Side-chain replacements in a minibinder against a Nif11 domain-containing protein

The site on this Nif11 domain-containing protein from Pigmentiphaga litoralis poses a problem of mixed chemistry. Its helices place arginines beside acidic, aromatic and aliphatic side chains, while a nearby loop sets alanines between aspartates. A binder has to cover nonpolar surface while accommodating charges of both signs.

Target sequence: MSQQHVQAFFRLLHDDPHLAERVHDIPDAADAPNRLLEIAASVGLPFTLRELYAERDRDRDAFQSCVPAILRRMT

Starting minibinder, 92 residues: SKEVIKEAENILKEIMKPKITARKLMDLLEELLALLNSEEDEDVKKVIKEKIAKVMDSKSKLKILLDNYDKLSSFKRVLVKEALKILKEVNS

Co-folded model of the target and the binder:
């Protein structure tokens, strides 16, 4: 299930400061969601925006406290 | 491809439902823009742009977006501006 990929991606962001920096450095532009999805695919954890939104809605408090600001802005 | 066009049409149908929240409308608009931005085929891009324009040409959906505009993050405001540019492009 690709929602498991979203959860794994968040764990990897927490544990890998270089990956977190890549996500942080995504420019604030209309294609920023596309850049995020490409980064996730590059680490073997592809997911869709719909799956990202489902994870956001599943655990809103964890999402707000644990994810980089750019992910919060995109969602 | 036909799969992308079908997905874009399904997203448009969800947007056009009478009881949609501002959050869901923004999520779905973001999905349409992501499909557009990932697509290389100019004919497919044109079809996706026309669907985005239908959203922005809807009085009810545009009202939801504009009523909530100042509450949107800077990124979400970029998306609304991009969708408005697409409406102008389609109508030109």
């Amino acid at each position: 299930m690709s929602q498991q990929h979203v959860q794994a991606f968040f764990r990897l962001l927490h544990d890998d400061p270089h990956l977190a920096e890549r996500v942080h450095d995504i420019p604030d532009a209309a294609d920023a969601p596309n850049r995020l999805l490409e980064i996730a695919a590059s680490v073997g954890l592809p997911f869709t925006l719909r799956e990202l939104y489902a994870e956001r809605d599943r655990d809103r408090d964890a999402f707000q406290s644990c994810v980089p600001a750019i992910l919060r802005r995109m969602t | 491809s036909k799969e992308v066009i079908k997905e874009a049409e399904n997203i448009l149908k969800e947007i056009m439902k009478p009881k949609i929240t501002a959050r869901k409308l923004m999520d779905l608009l973001e999905e349409l823009l992501a499909l557009l931005n990932s697509e290389e085929d100019e004919d497919v891009k044109k079809v996706i742009k026309e669907k985005i324009a239908k959203v922005m040409d809807s009085k009810s959906k545009l009202k939801i977006l504009l009523d909530n505009y100042d509450k949107l993050s800077s990124f979400k405001r970029v998306l609304v501006k991009e969708a408005l540019k697409i409406l102008k492009e389609v109508n030109s």

Every structure here, and every gain or loss, is estimated by computation rather than measured. Each mutant is made from and compared with the parent sequence, meaning the best design so far. Replacements are always in the binder, which meets the target mainly through helices 2 and 5.

1. A34G removes the methyl group from Ala34 in helix 2, whose backbone hydrogen-bonds to target Asn34. The mutant ranks far worse than the parent sequence, and no reliable binding mode emerges. Glycine could make the same backbone bond, so the cost may lie in its greater flexibility or the missing methyl.

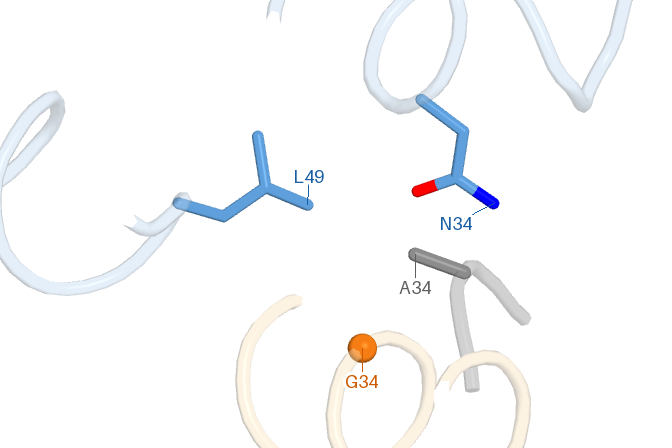
A34G beside target Asn34 and Leu49, with the old side chain in gray, the new in orange and target residues in blue. Only one of the repeated predictions is pictured each time, with dashes for its possible hydrogen bonds; the text goes by what most predictions agree on, which may be fewer bonds.

2. E30F puts an aromatic ring in place of Glu30 in helix 2, which lies against target Pro33 and hydrogen-bonds to target Tyr53. Predicted affinity is much lower. The binder's placement becomes uncertain, perhaps because the ring fits this space poorly.

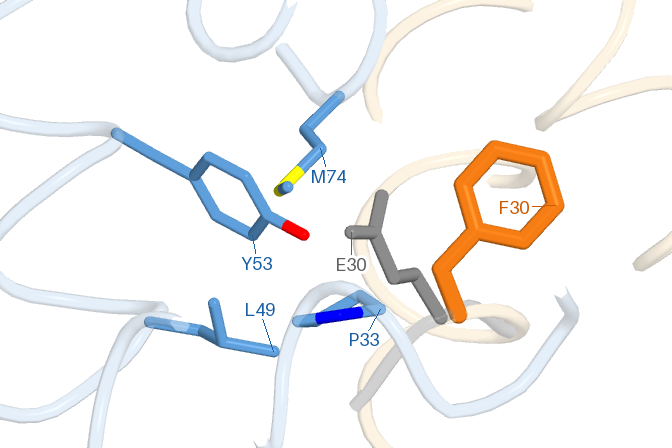
E30F overlaid on the parent pose, with target Pro33, Leu49, Tyr53 and Met74.

3. F75R changes Phe75 in helix 5, which nestles among target Ala29, Ala32, Pro33, Arg73 and Met74. It scores far below the parent sequence and yields no dependable complex. A positive charge probably suits neither this largely nonpolar patch nor the target arginine bordering it.

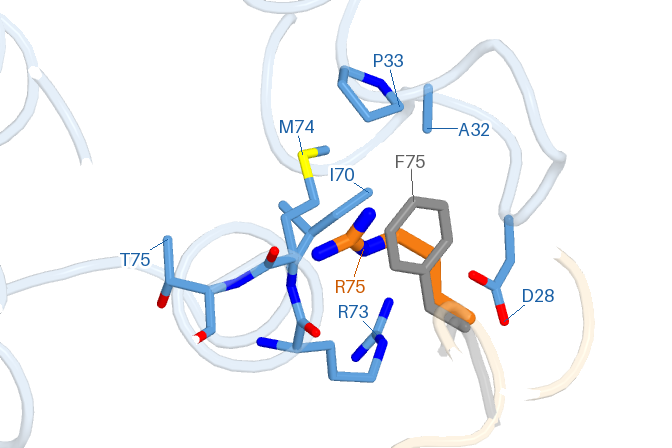
F75R overlaid on the parent pose, near target Ala32, Pro33, Arg73 and Met74.

4. A34G+N37Q combines glycine opposite target Asn34 with a longer amide at binder Asn37, a helix 2 residue touching target Asp31. The pair ranks far worse, with no trustworthy contacts to inspect. A34G alone is enough for such a loss, so the effect of glutamine is unknown.

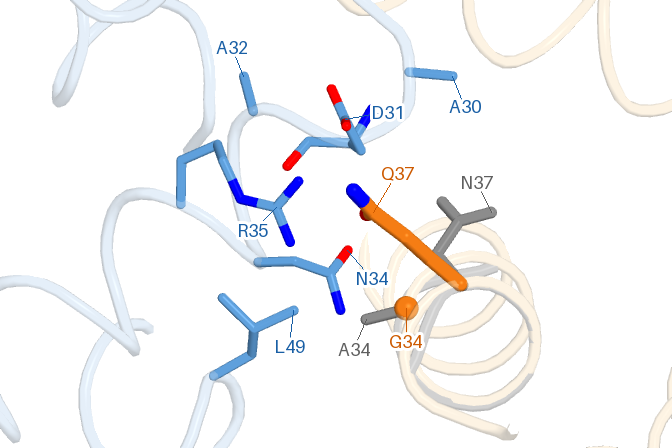
A34G+N37Q overlaid on the parent pose, with target Ala30, Asp31 and Asn34.

5. E14D+E82R shortens Glu14 in helix 1, which has no consistent target contact, and reverses the charge of Glu82 in helix 5, which rests against target Ala30. Predicted affinity is far lower, and the binding geometry is unresolved. The earlier contacts do not explain the loss or show which replacement causes it.

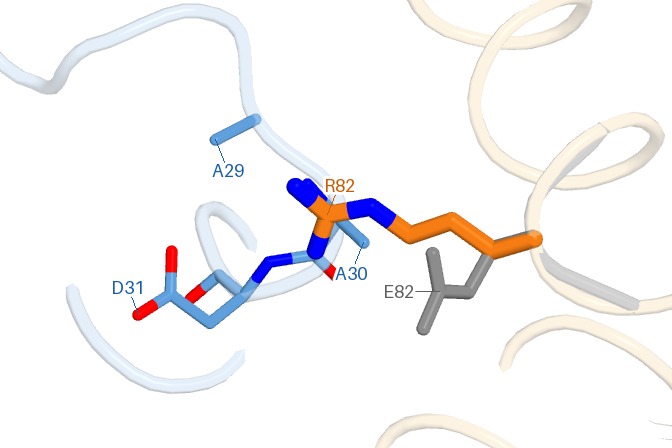
E82R overlaid on the parent pose, beside target Ala29, Ala30 and Asp31.

6. D27S substitutes a small neutral side chain for Asp27 in helix 2, which contacts target Tyr53 and forms a salt bridge with target Arg56. The mutant scores far below the parent sequence. It cannot be placed with confidence, plausibly because serine gives up the charge pairing.

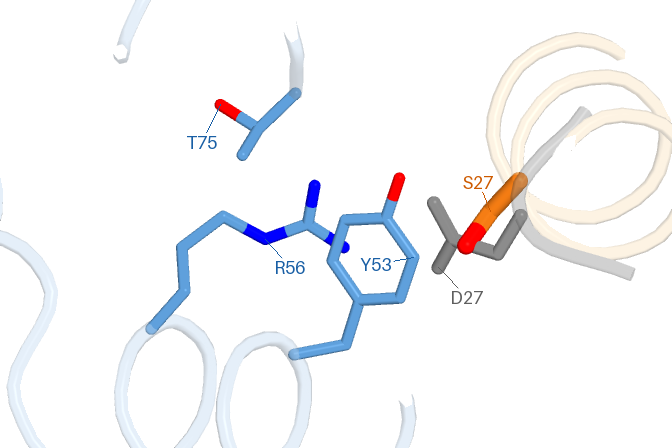
D27S with target Tyr53, Arg56 and Thr75.

7. A34M enlarges binder Ala34, whose backbone bonds to target Asn34. It ranks worse, though the drop is smaller than with glycine, and the modelled complex is unreliable. Together the two results suggest that alanine offers a useful balance of helix stability and small size.

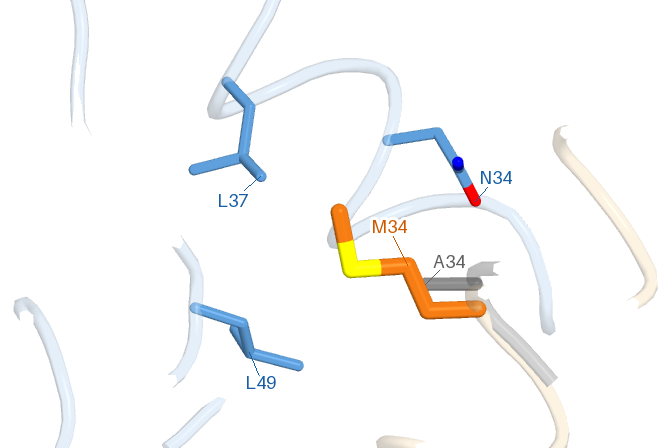
A34M with target Asn34, Leu37 and Leu49.

8. D27F+S73E replaces the aspartate paired with target Arg56, along with binder Ser73, a loop residue that touches target Arg73 and hydrogen-bonds to its backbone. The result is a much lower predicted affinity, without a settled binding mode. Losing the salt bridge would fit the D27S result, although either replacement could contribute.

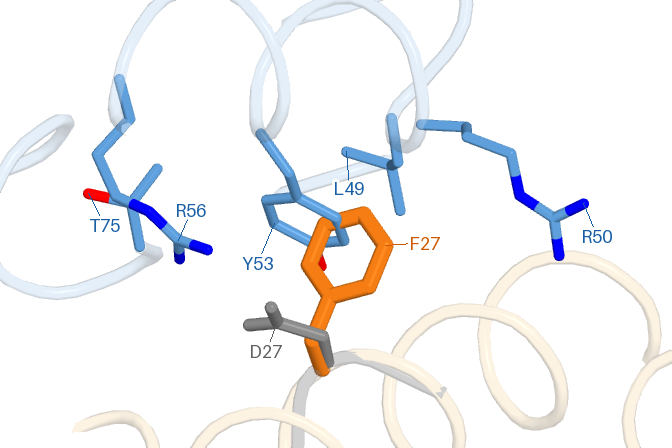
D27F overlaid on the parent pose, near target Arg50, Tyr53 and Arg56.

9. V78I adds a carbon to Val78 in helix 5, which touches target Ala29. The mutant ranks better and becomes the parent sequence. Ile78 reaches across target Asp28, Ala29 and Ala30, so the gain likely comes from covering more of the loop with a similarly branched side chain.

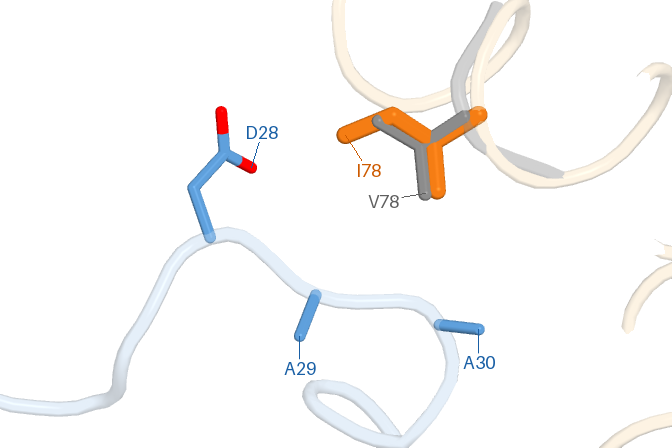
V78I against target Asp28, Ala29 and Ala30.

10. E30M+N37Q exchanges the glutamate contacting target Pro33 and Tyr53 for methionine, and lengthens the asparagine beside target Asp31. This mutant scores far below the parent sequence. Its interface is uncertain; flexible methionine may fit poorly, but its effect cannot be separated from that of glutamine.

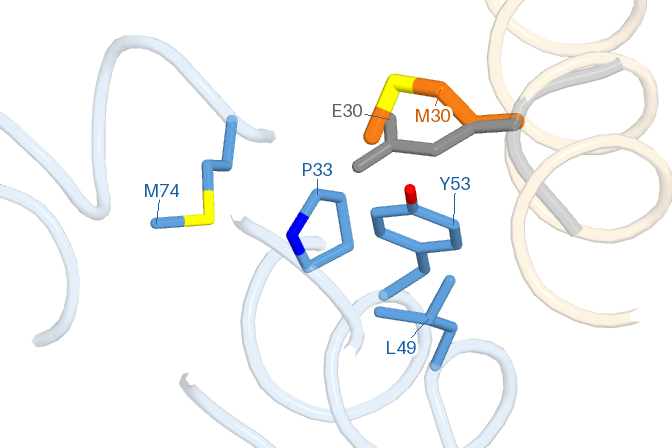
E30M with target Pro33, Leu49, Tyr53 and Met74.

11. D27L+N37Y places leucine where the binder meets target Tyr53 and Arg56, and tyrosine where it meets target Asp31. Predicted affinity is much lower, and no convincing arrangement appears. The missing carboxylate at binder position 27 is again a plausible cause, with tyrosine's bulk a possible further cost.

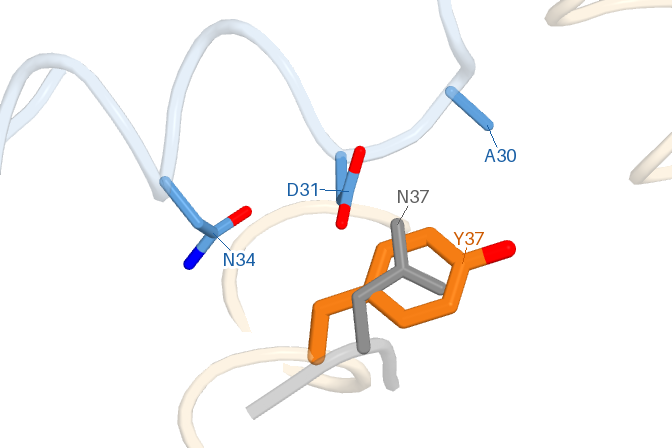
N37Y with target Ala30, Asp31 and Asn34.

12. E30D keeps the charge of binder Glu30 but shortens the side chain that reaches target Pro33 and Tyr53. It ranks far worse, leaving the binder's position in doubt. Negative charge alone appears insufficient here, and aspartate may lack the reach or support the helix less well.

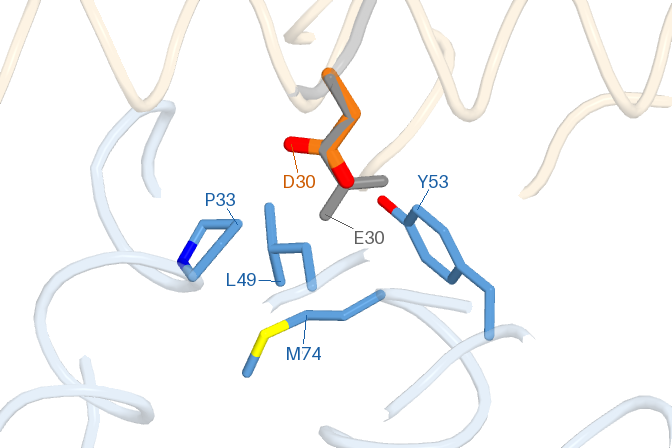
E30D overlaid on the parent pose, with target Pro33 and Tyr53.

13. R23E reverses the charge of Arg23 in helix 2, which pairs with target Asp57 but sits close to target Arg56 and Arg60. Predicted affinity is higher, and the replacement joins V78I in the parent sequence. Glu23 lies along target Arg56 and forms salt bridges with it and Arg60. Turning that repulsion into attraction apparently outweighs having a like charge near target Asp57.

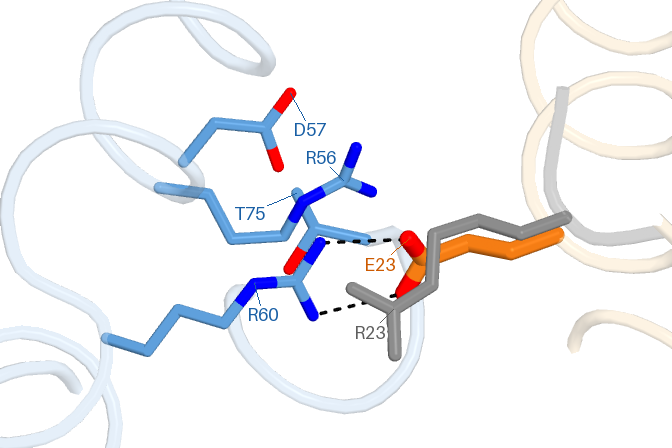
R23E with target Arg56, Asp57 and Arg60.

14. E30I+L79F replaces the glutamate at target Pro33 and Tyr53, together with Leu79 in helix 5, which contacts target Ala30. The mutant scores above the parent sequence, and both replacements carry forward. Ile30 stays against target Pro33 without the Tyr53 hydrogen bond, while Phe79 spans target Ala30 and Pro33. Elsewhere, binder Ser73 loses its contacts with target Arg73, and binder Lys24 approaches the like-charged target Arg50. Better nonpolar coverage of the proline may outweigh these costs. Compact, branched isoleucine might fit where phenylalanine, methionine and aspartate do not, or Phe79 might supply the whole gain.

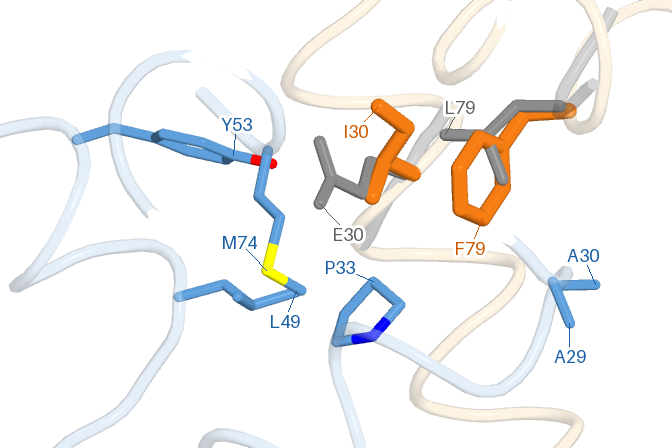
E30I+L79F with target Ala30, Pro33, Tyr53 and Met74.

15. S38A+F75L alters Ser38 in helix 2, which only grazes target Asn34, and binder Phe75, now surrounded by target Asp28, Ala32, Pro33, Arg73 and Met74. It ranks better and becomes the parent sequence. Ala38 remains marginal to the interface, while Leu75 trades target Pro33 for Ala29 and keeps the other neighbours. Binder Ser73 recovers its contacts with target Arg73, binder Ser74 gains a hydrogen bond to target Asp28, and binder Lys24 is no longer near target Arg50. Leucine may let this region seat better, and alanine may stabilize helix 2, but neither is tested alone.

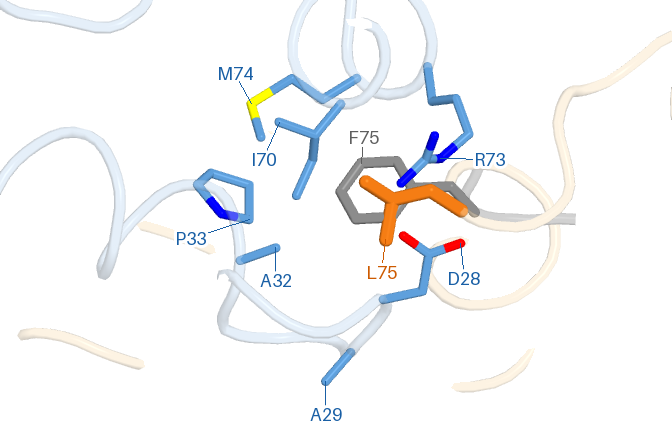
F75L among target Asp28, Ala29, Ala32, Pro33, Arg73 and Met74.

16. N37L+F79E removes the amide of binder Asn37, now hydrogen-bonded to the backbone of target Ala30, and puts an acid in place of the ring covering target Ala30 and Pro33. Predicted affinity is far lower, with no credible binding geometry. Both the lost hydrogen bond and a charge against nonpolar surface are likely costs.

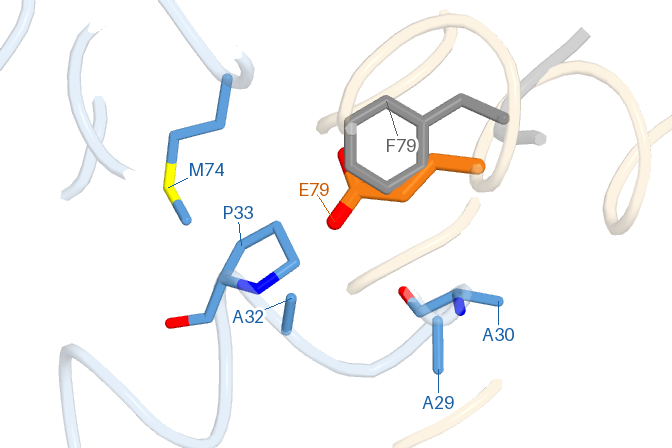
F79E overlaid on the parent pose, near target Ala30, Pro33 and Met74.

The best design is mutant 15, which carries R23E+E30I+S38A+F75L+V78I+L79F. It ranks far better than the starting design, and its interface is predicted with confidence.

Final sequence: SKEVIKEAENILKEIMKPKITAEKLMDLLIELLALLNAEEDEDVKKVIKEKIAKVMDSKSKLKILLDNYDKLSSLKRIFVKEALKILKEVNS

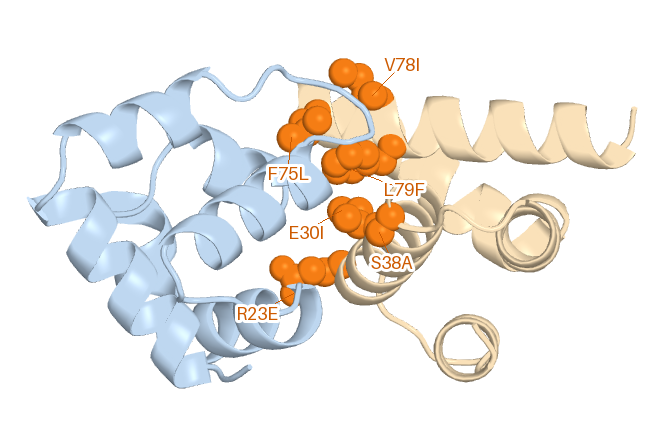
The final complex, with the target in pale blue, the binder in pale orange and side chains that differ from the start as orange spheres.

The predictions favor an acidic face on binder helix 2, with Glu23 and Asp27 toward target Arg56, Glu23 also reaching target Arg60, and the unvaried Glu31 paired with target Arg50. They also favor nonpolar coverage from target Asp28 to Pro33 and across to Met74, supplied by binder Ile30, Leu75, Ile78 and Phe79. Of those nonpolar choices, only Ile78 is supported by a single replacement. Binder position 34 does best as alanine, while Asn37, Ser73, Ser74 and Lys76 provide modelled hydrogen bonds to the target.

The predictions argue against removing the acid at binder position 27, using glycine or methionine at 34, and placing arginine at 75 or, less certainly, glutamate at 79. At position 30 they disfavor phenylalanine and aspartate, which suggests that shape matters there more than simply being nonpolar or acidic.